# Side-chain preferences of a minibinder against a bacterial ACB domain-containing protein

The target, from a bacterial ACB domain-containing protein, has the sequence: MTDINAQFVQAQEDAKQLPERPGNLTLLRLYALYKQAIDGDVHGDKPGFTDIVGKYKYDAWAALKGTAPDAAKQQYVELIEALKSGTAA

The starting design is a helical minibinder of 91 residues: SREIAREFQKYVSAYIYISFLLDMTDLEVSEEFKKLYKRLKELLKEHLIALAKGDEKRQRKLLRQLHIVMKKLSKLFEIHLEESIEKKRNQ

The site is largely helical. On the target, Ala15, Leu27, Leu28, Leu30, Tyr31 and Tyr34 form a mostly nonpolar surface, bordered by the charged Glu13, Lys16, Arg21 and Lys57 and by a stretch from Phe49 to Val53. The binder lays its first helix across this surface, while its third helix meets the edge around target Lys16.

All structures and outcomes here are computed rather than measured, with each effect judged by comparing predicted interfaces. Every step makes one swap in the current lead, the best binder design up to that point.

## The central helix and the Lys16 edge

The first step changes methionine 24 to tyrosine, and predicted binding is greatly reduced. Binder Met24, at the end of the first helix, rests against target Leu30 and Tyr34, and its backbone forms a hydrogen bond with target Tyr76. With tyrosine there, the binder cannot be placed reliably. A rigid ring may not fit where a flexible chain does.

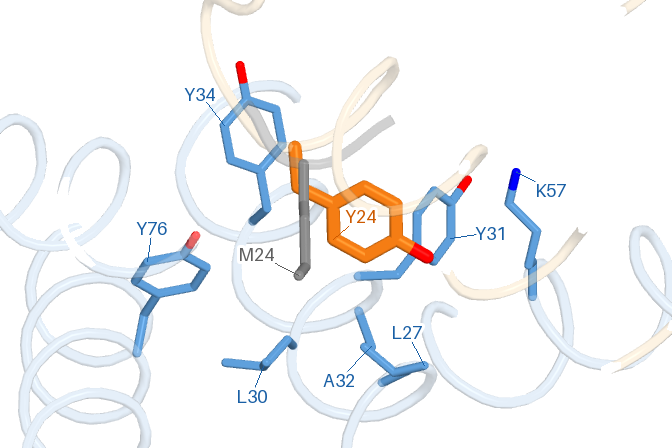
Methionine 24 to tyrosine, with the old side chain in gray, the new one in orange, and target residues including Leu30, Tyr34 and Tyr76 in blue. The close-ups each come from a single predicted structure, whose polar contacts are dashed; the discussion ignores those that don't recur across predictions.

Swapping isoleucine 16 to leucine greatly increases predicted affinity, and this variant becomes the current lead. Isoleucine touches only target Asn24, whereas leucine also reaches Leu27 and Leu28. Nearby, binder Phe20 trades target Leu28, Tyr31 and Lys57 for Ala15 and Leu30, and binder Met24 gains target Tyr31. Moving the branch point one carbon outward probably lets this face of the helix settle better on the target's leucines.

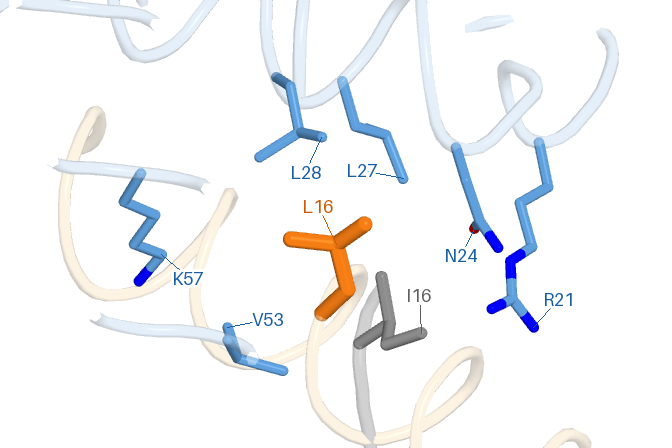
Isoleucine 16 to leucine, beside target Asn24, Leu27 and Leu28.

In the third helix, changing serine 84 to lysine is predicted to destabilize the complex severely. The serine accepts a hydrogen bond from target Lys16. Lysine still touches that residue but replaces the bond with a nearby like charge, and binder Lys88 loses contact with target Glu13. Repulsion is a likely cause.

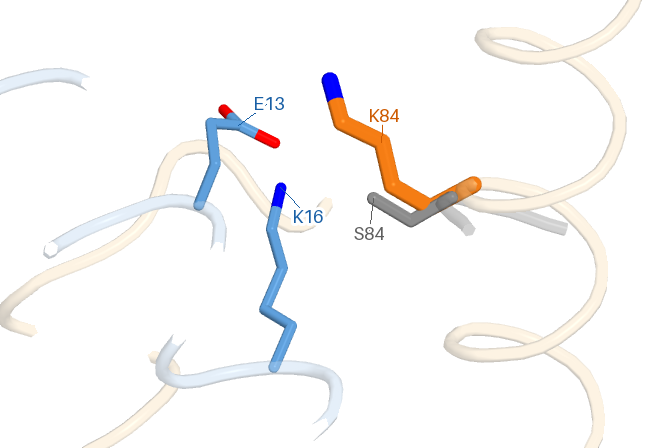
Serine 84 to lysine, beside target Glu13 and Lys16.

Changing leucine 21 to tyrosine leaves predicted binding essentially unchanged. Both side chains lie against target Ala15, and tyrosine adds a hydrogen bond to its backbone. That bond may only repay the cost of taking polar groups away from water. The lead keeps leucine.

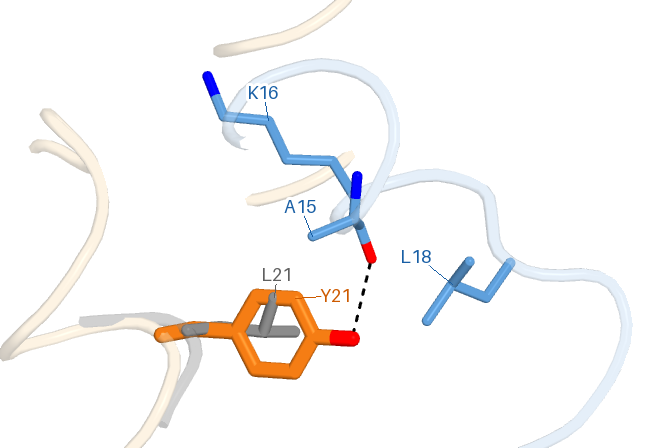
Leucine 21 to tyrosine, with target Ala15, Lys16 and Leu18.

The swap of phenylalanine 20 to lysine is strongly disfavored by the calculation. In the current lead the ring sits among target Ala15, Leu27 and Leu30, while the lysine variant yields no dependable arrangement of the two proteins. These nonpolar neighbors presumably offer nothing to compensate a buried charge.

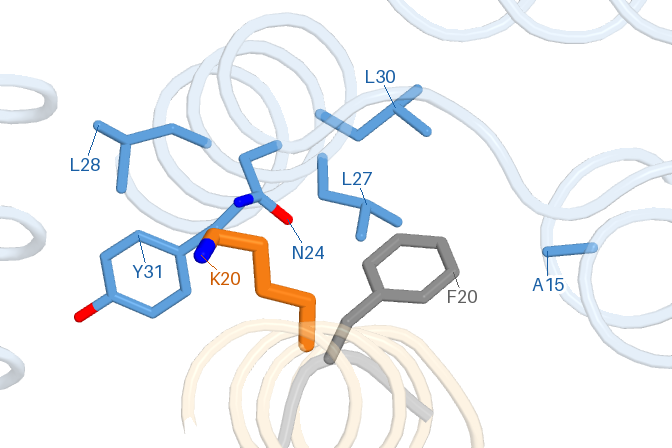
Phenylalanine 20 to lysine, with target Ala15, Leu27, Leu30 and their neighbors.

When the step is tyrosine 17 to glutamine, predicted affinity decreases sharply. Tyrosine lies against target Arg21, Pro22 and Leu27, and glutamine keeps all but the proline. Binder Leu16 also shifts from target Leu27 to Val53, and binder Met24 loses target Tyr31. The broad ring may both cover this patch and help position the helix.

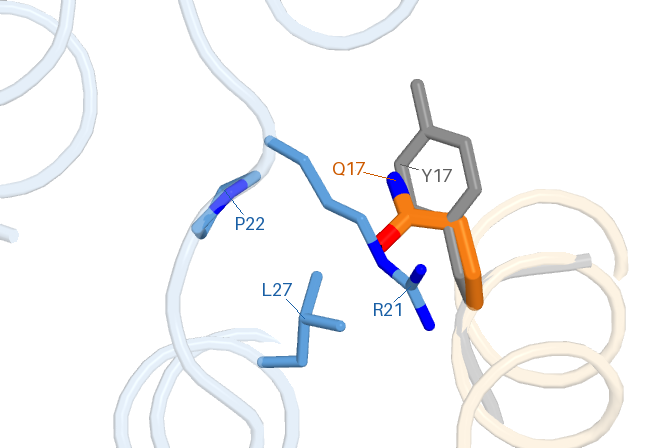
Tyrosine 17 to glutamine, beside target Arg21, Pro22 and Leu27.

## The Thr50 loop and the nonpolar center

In the second helix, swapping leucine 48 to methionine improves predicted binding, and the change is carried forward. Both residues touch target Thr50 and Ile52, so the contacts alone do not explain the gain. The longer, unbranched chain may adapt more closely to the same surface.

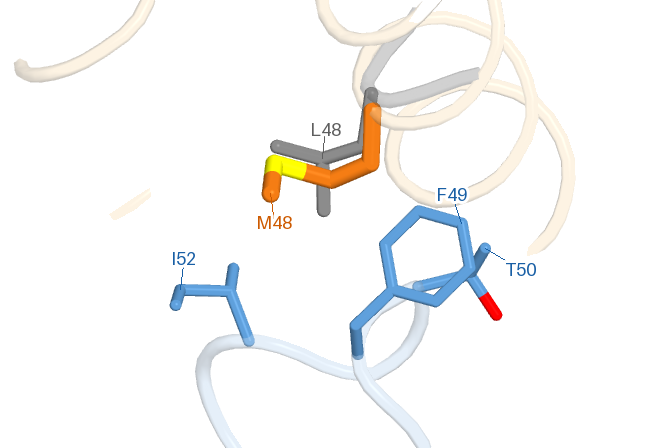
Leucine 48 to methionine, beside target Phe49, Thr50 and Ile52.

Leucine 21 to tyrosine, tried again with binder Met48 in place, comes out level in the prediction. Tyrosine once more bonds to the backbone of target Ala15. Binder Val12 gains target Ile52 while binder Thr25 loses target Lys16, with no evident net benefit, and leucine stays.

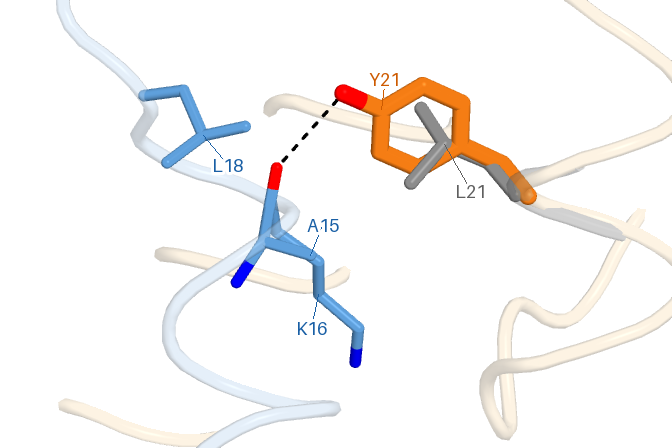
Leucine 21 to tyrosine, shown with target Ala15, Lys16 and Leu18.

Changing phenylalanine 20 to isoleucine is predicted to stabilize the complex, giving a new lead. Isoleucine keeps target Leu27 and exchanges Ala15 and Leu30 for Leu28 and Tyr31. Its neighbors adjust as well: binder Val12, Leu16 and Asp23 gain target Ile52, Val53 and Tyr31, respectively, while binder Leu16, Tyr17 and Met24 lose target Leu27, Pro22 and Tyr31. Together with the lysine result, this suggests a nonpolar site that suits a compact side chain better than a ring.

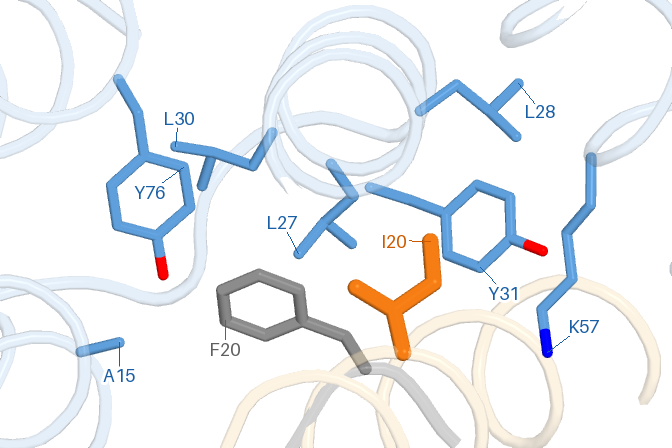
Phenylalanine 20 to isoleucine, among target residues including Leu27, Leu28, Leu30 and Tyr31.

With the swap of methionine 24 to lysine, the design comes out far behind in the prediction. Methionine nestles against target Leu30, Tyr34 and Tyr76, but lysine leaves them for Gln12. Binder Leu16, Ile20 and Thr25 also lose contacts. Since lysine and tyrosine both fare poorly, the pocket appears to need a side chain that is both slender and nonpolar.

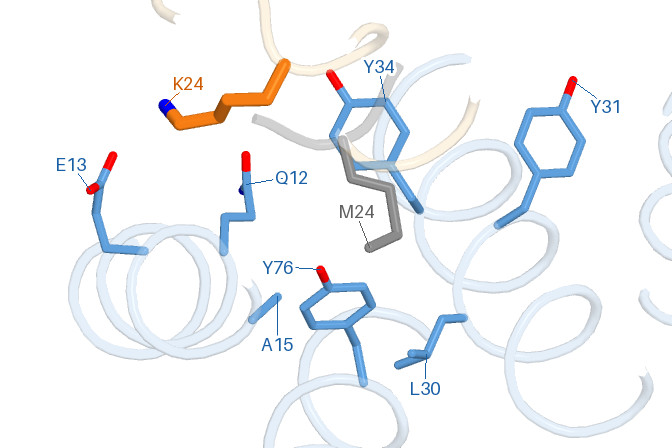
Methionine 24 to lysine, with target residues including Gln12, Leu30, Tyr34 and Tyr76.

## Around the rim of the site

In the loop after the first helix, threonine 25 to isoleucine makes no clear difference to predicted affinity. Either residue touches target Lys16. Binder Ser84 gains packing against that lysine, while binder Asp26 loses both its salt bridge to it and its unfavorable closeness to target Glu13. These effects may cancel, and threonine is retained.

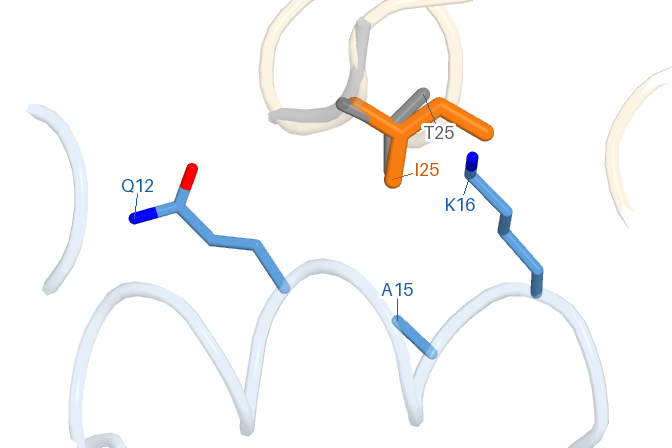
Threonine 25 to isoleucine, beside target Gln12, Ala15 and Lys16.

Predicted binding is reduced by the swap of tyrosine 17 to aspartate. Aspartate keeps target Leu27 and forms a hydrogen bond with Asn24, but it loses target Arg21 and makes no salt bridge to it, despite their opposite charges. As with glutamine, a smaller polar group seems unable to replace the packing of the ring.

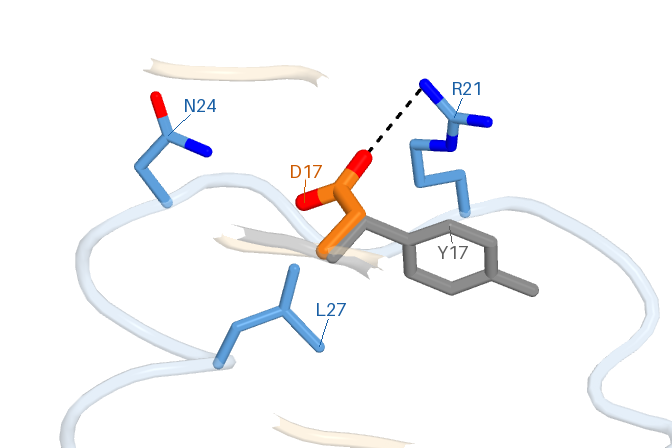
Tyrosine 17 to aspartate, beside target Arg21, Asn24 and Leu27.

Glutamate 7 to alanine is neither favored nor disfavored by the calculation, and the lead stands. Neither residue makes a persistent contact with the target from this position early in the first helix, which is consistent with the charge mattering little.

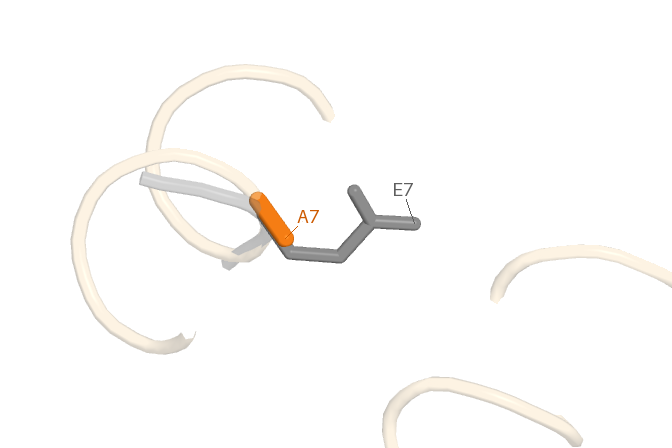
Glutamate 7 to alanine, with no target residue near enough to be drawn.

Swapping tyrosine 15 to valine leaves predicted affinity about where it was. Both residues touch target Val53. Meanwhile, binder Val12 gains target Tyr56, and binder Leu16 moves from target Val53 to Lys57. This ring appears more dispensable than that of binder Tyr17, although the lead keeps it.

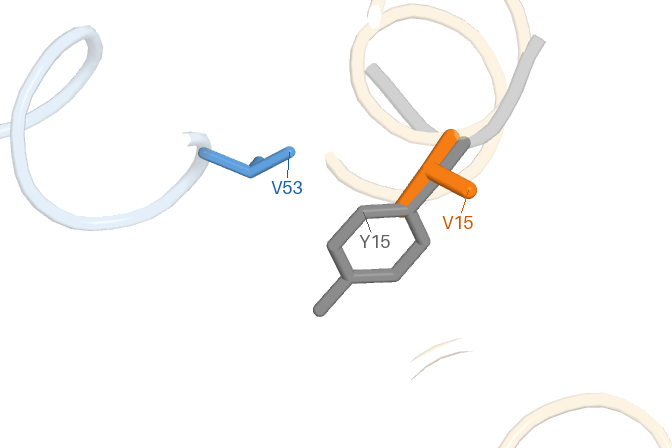
Tyrosine 15 to valine, beside target Val53.

In the second helix, lysine 45 to glutamate comes out even with the current lead in the prediction and is not adopted. Contact with target Thr50 persists, and binder Leu21 gains target Lys16. The glutamate lies near the like charge of target Asp51 without apparent cost, perhaps because water screens the pair.

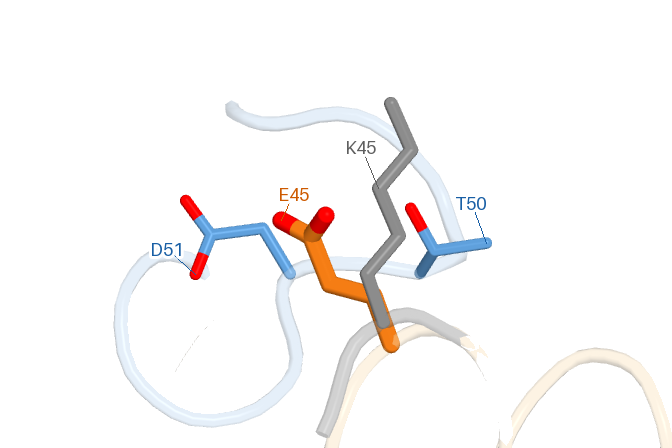
Lysine 45 to glutamate, beside target Thr50 and Asp51.

Predicted binding is effectively unchanged by lysine 88 to asparagine, near the end of the third helix. Lysine rests against target Glu13, and asparagine adds a hydrogen bond to that contact, while binder Ser84 gains packing on target Lys16. A bond at the rim probably competes with water, and lysine stays.

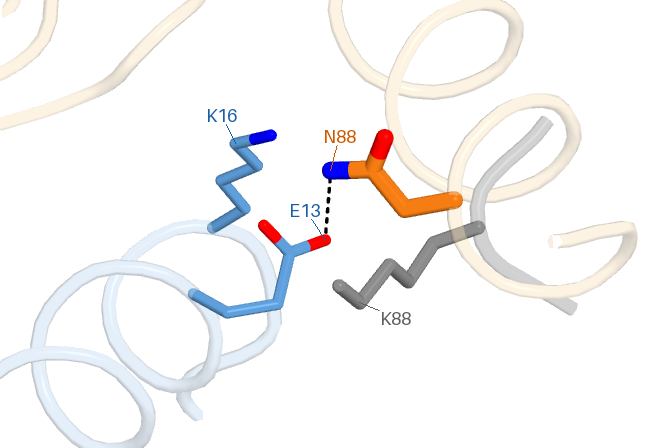
Lysine 88 to asparagine, beside target Glu13 and Lys16.

Changing lysine 45 to asparagine has no appreciable effect on predicted affinity, so the lead is kept. Asparagine touches target Thr50 just as lysine and glutamate do, suggesting that this contact depends little on charge.

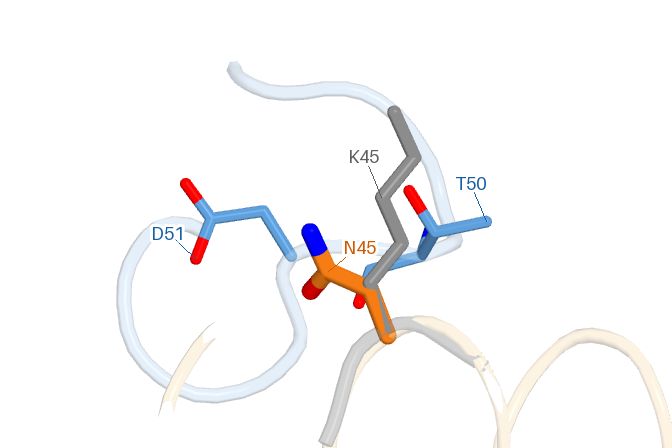
Lysine 45 to asparagine, with target Thr50 and Asp51.

## The interface as a whole

The best design combines isoleucine 16 to leucine, leucine 48 to methionine and phenylalanine 20 to isoleucine. It comes out far ahead of the start in the prediction, and its interface is modelled with confidence.

Its sequence is: SREIAREFQKYVSAYLYISILLDMTDLEVSEEFKKLYKRLKELLKEHMIALAKGDEKRQRKLLRQLHIVMKKLSKLFEIHLEESIEKKRNQ

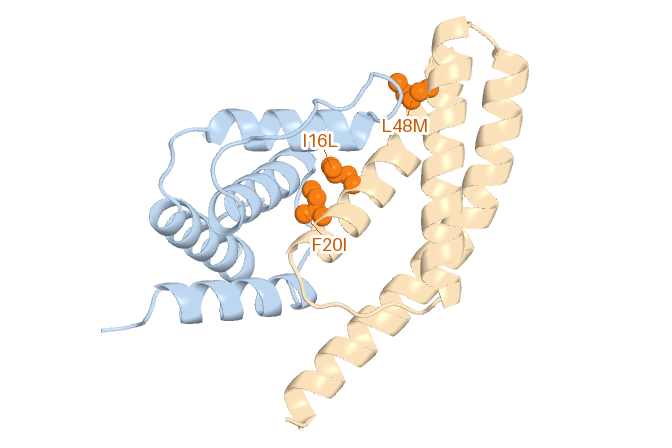
The whole final complex, with the target in pale blue, the binder in pale orange and the side chains that differ from the start as orange spheres.

The predictions favor a binder whose first helix carries the interface through positions 16, 17, 20 and 24. Leucine at 16 and isoleucine at 20 suit the surface around target Leu28, the tyrosine ring at 17 covers target Arg21 and Leu27, and methionine at 24 fits among target Leu30, Tyr34 and Tyr76. On the flanks, the calculation prefers methionine to leucine at binder position 48, against target Phe49, Thr50 and Ile52, and a hydrogen-bonding serine to lysine at 84. Binder Ser19 and Asp23 offer polar partners to target Lys57, though no swap tests them.

Binder positions 7, 15, 21, 25, 45 and 88 tolerate the alternatives tried, and an added hydrogen bond at 21 or 88 brings no predicted gain. The changes to avoid, according to the predictions, are a lysine in the nonpolar center at 20 or 24, a bulky ring at 24, a smaller polar residue at 17, and a positive charge at 84 facing target Lys16.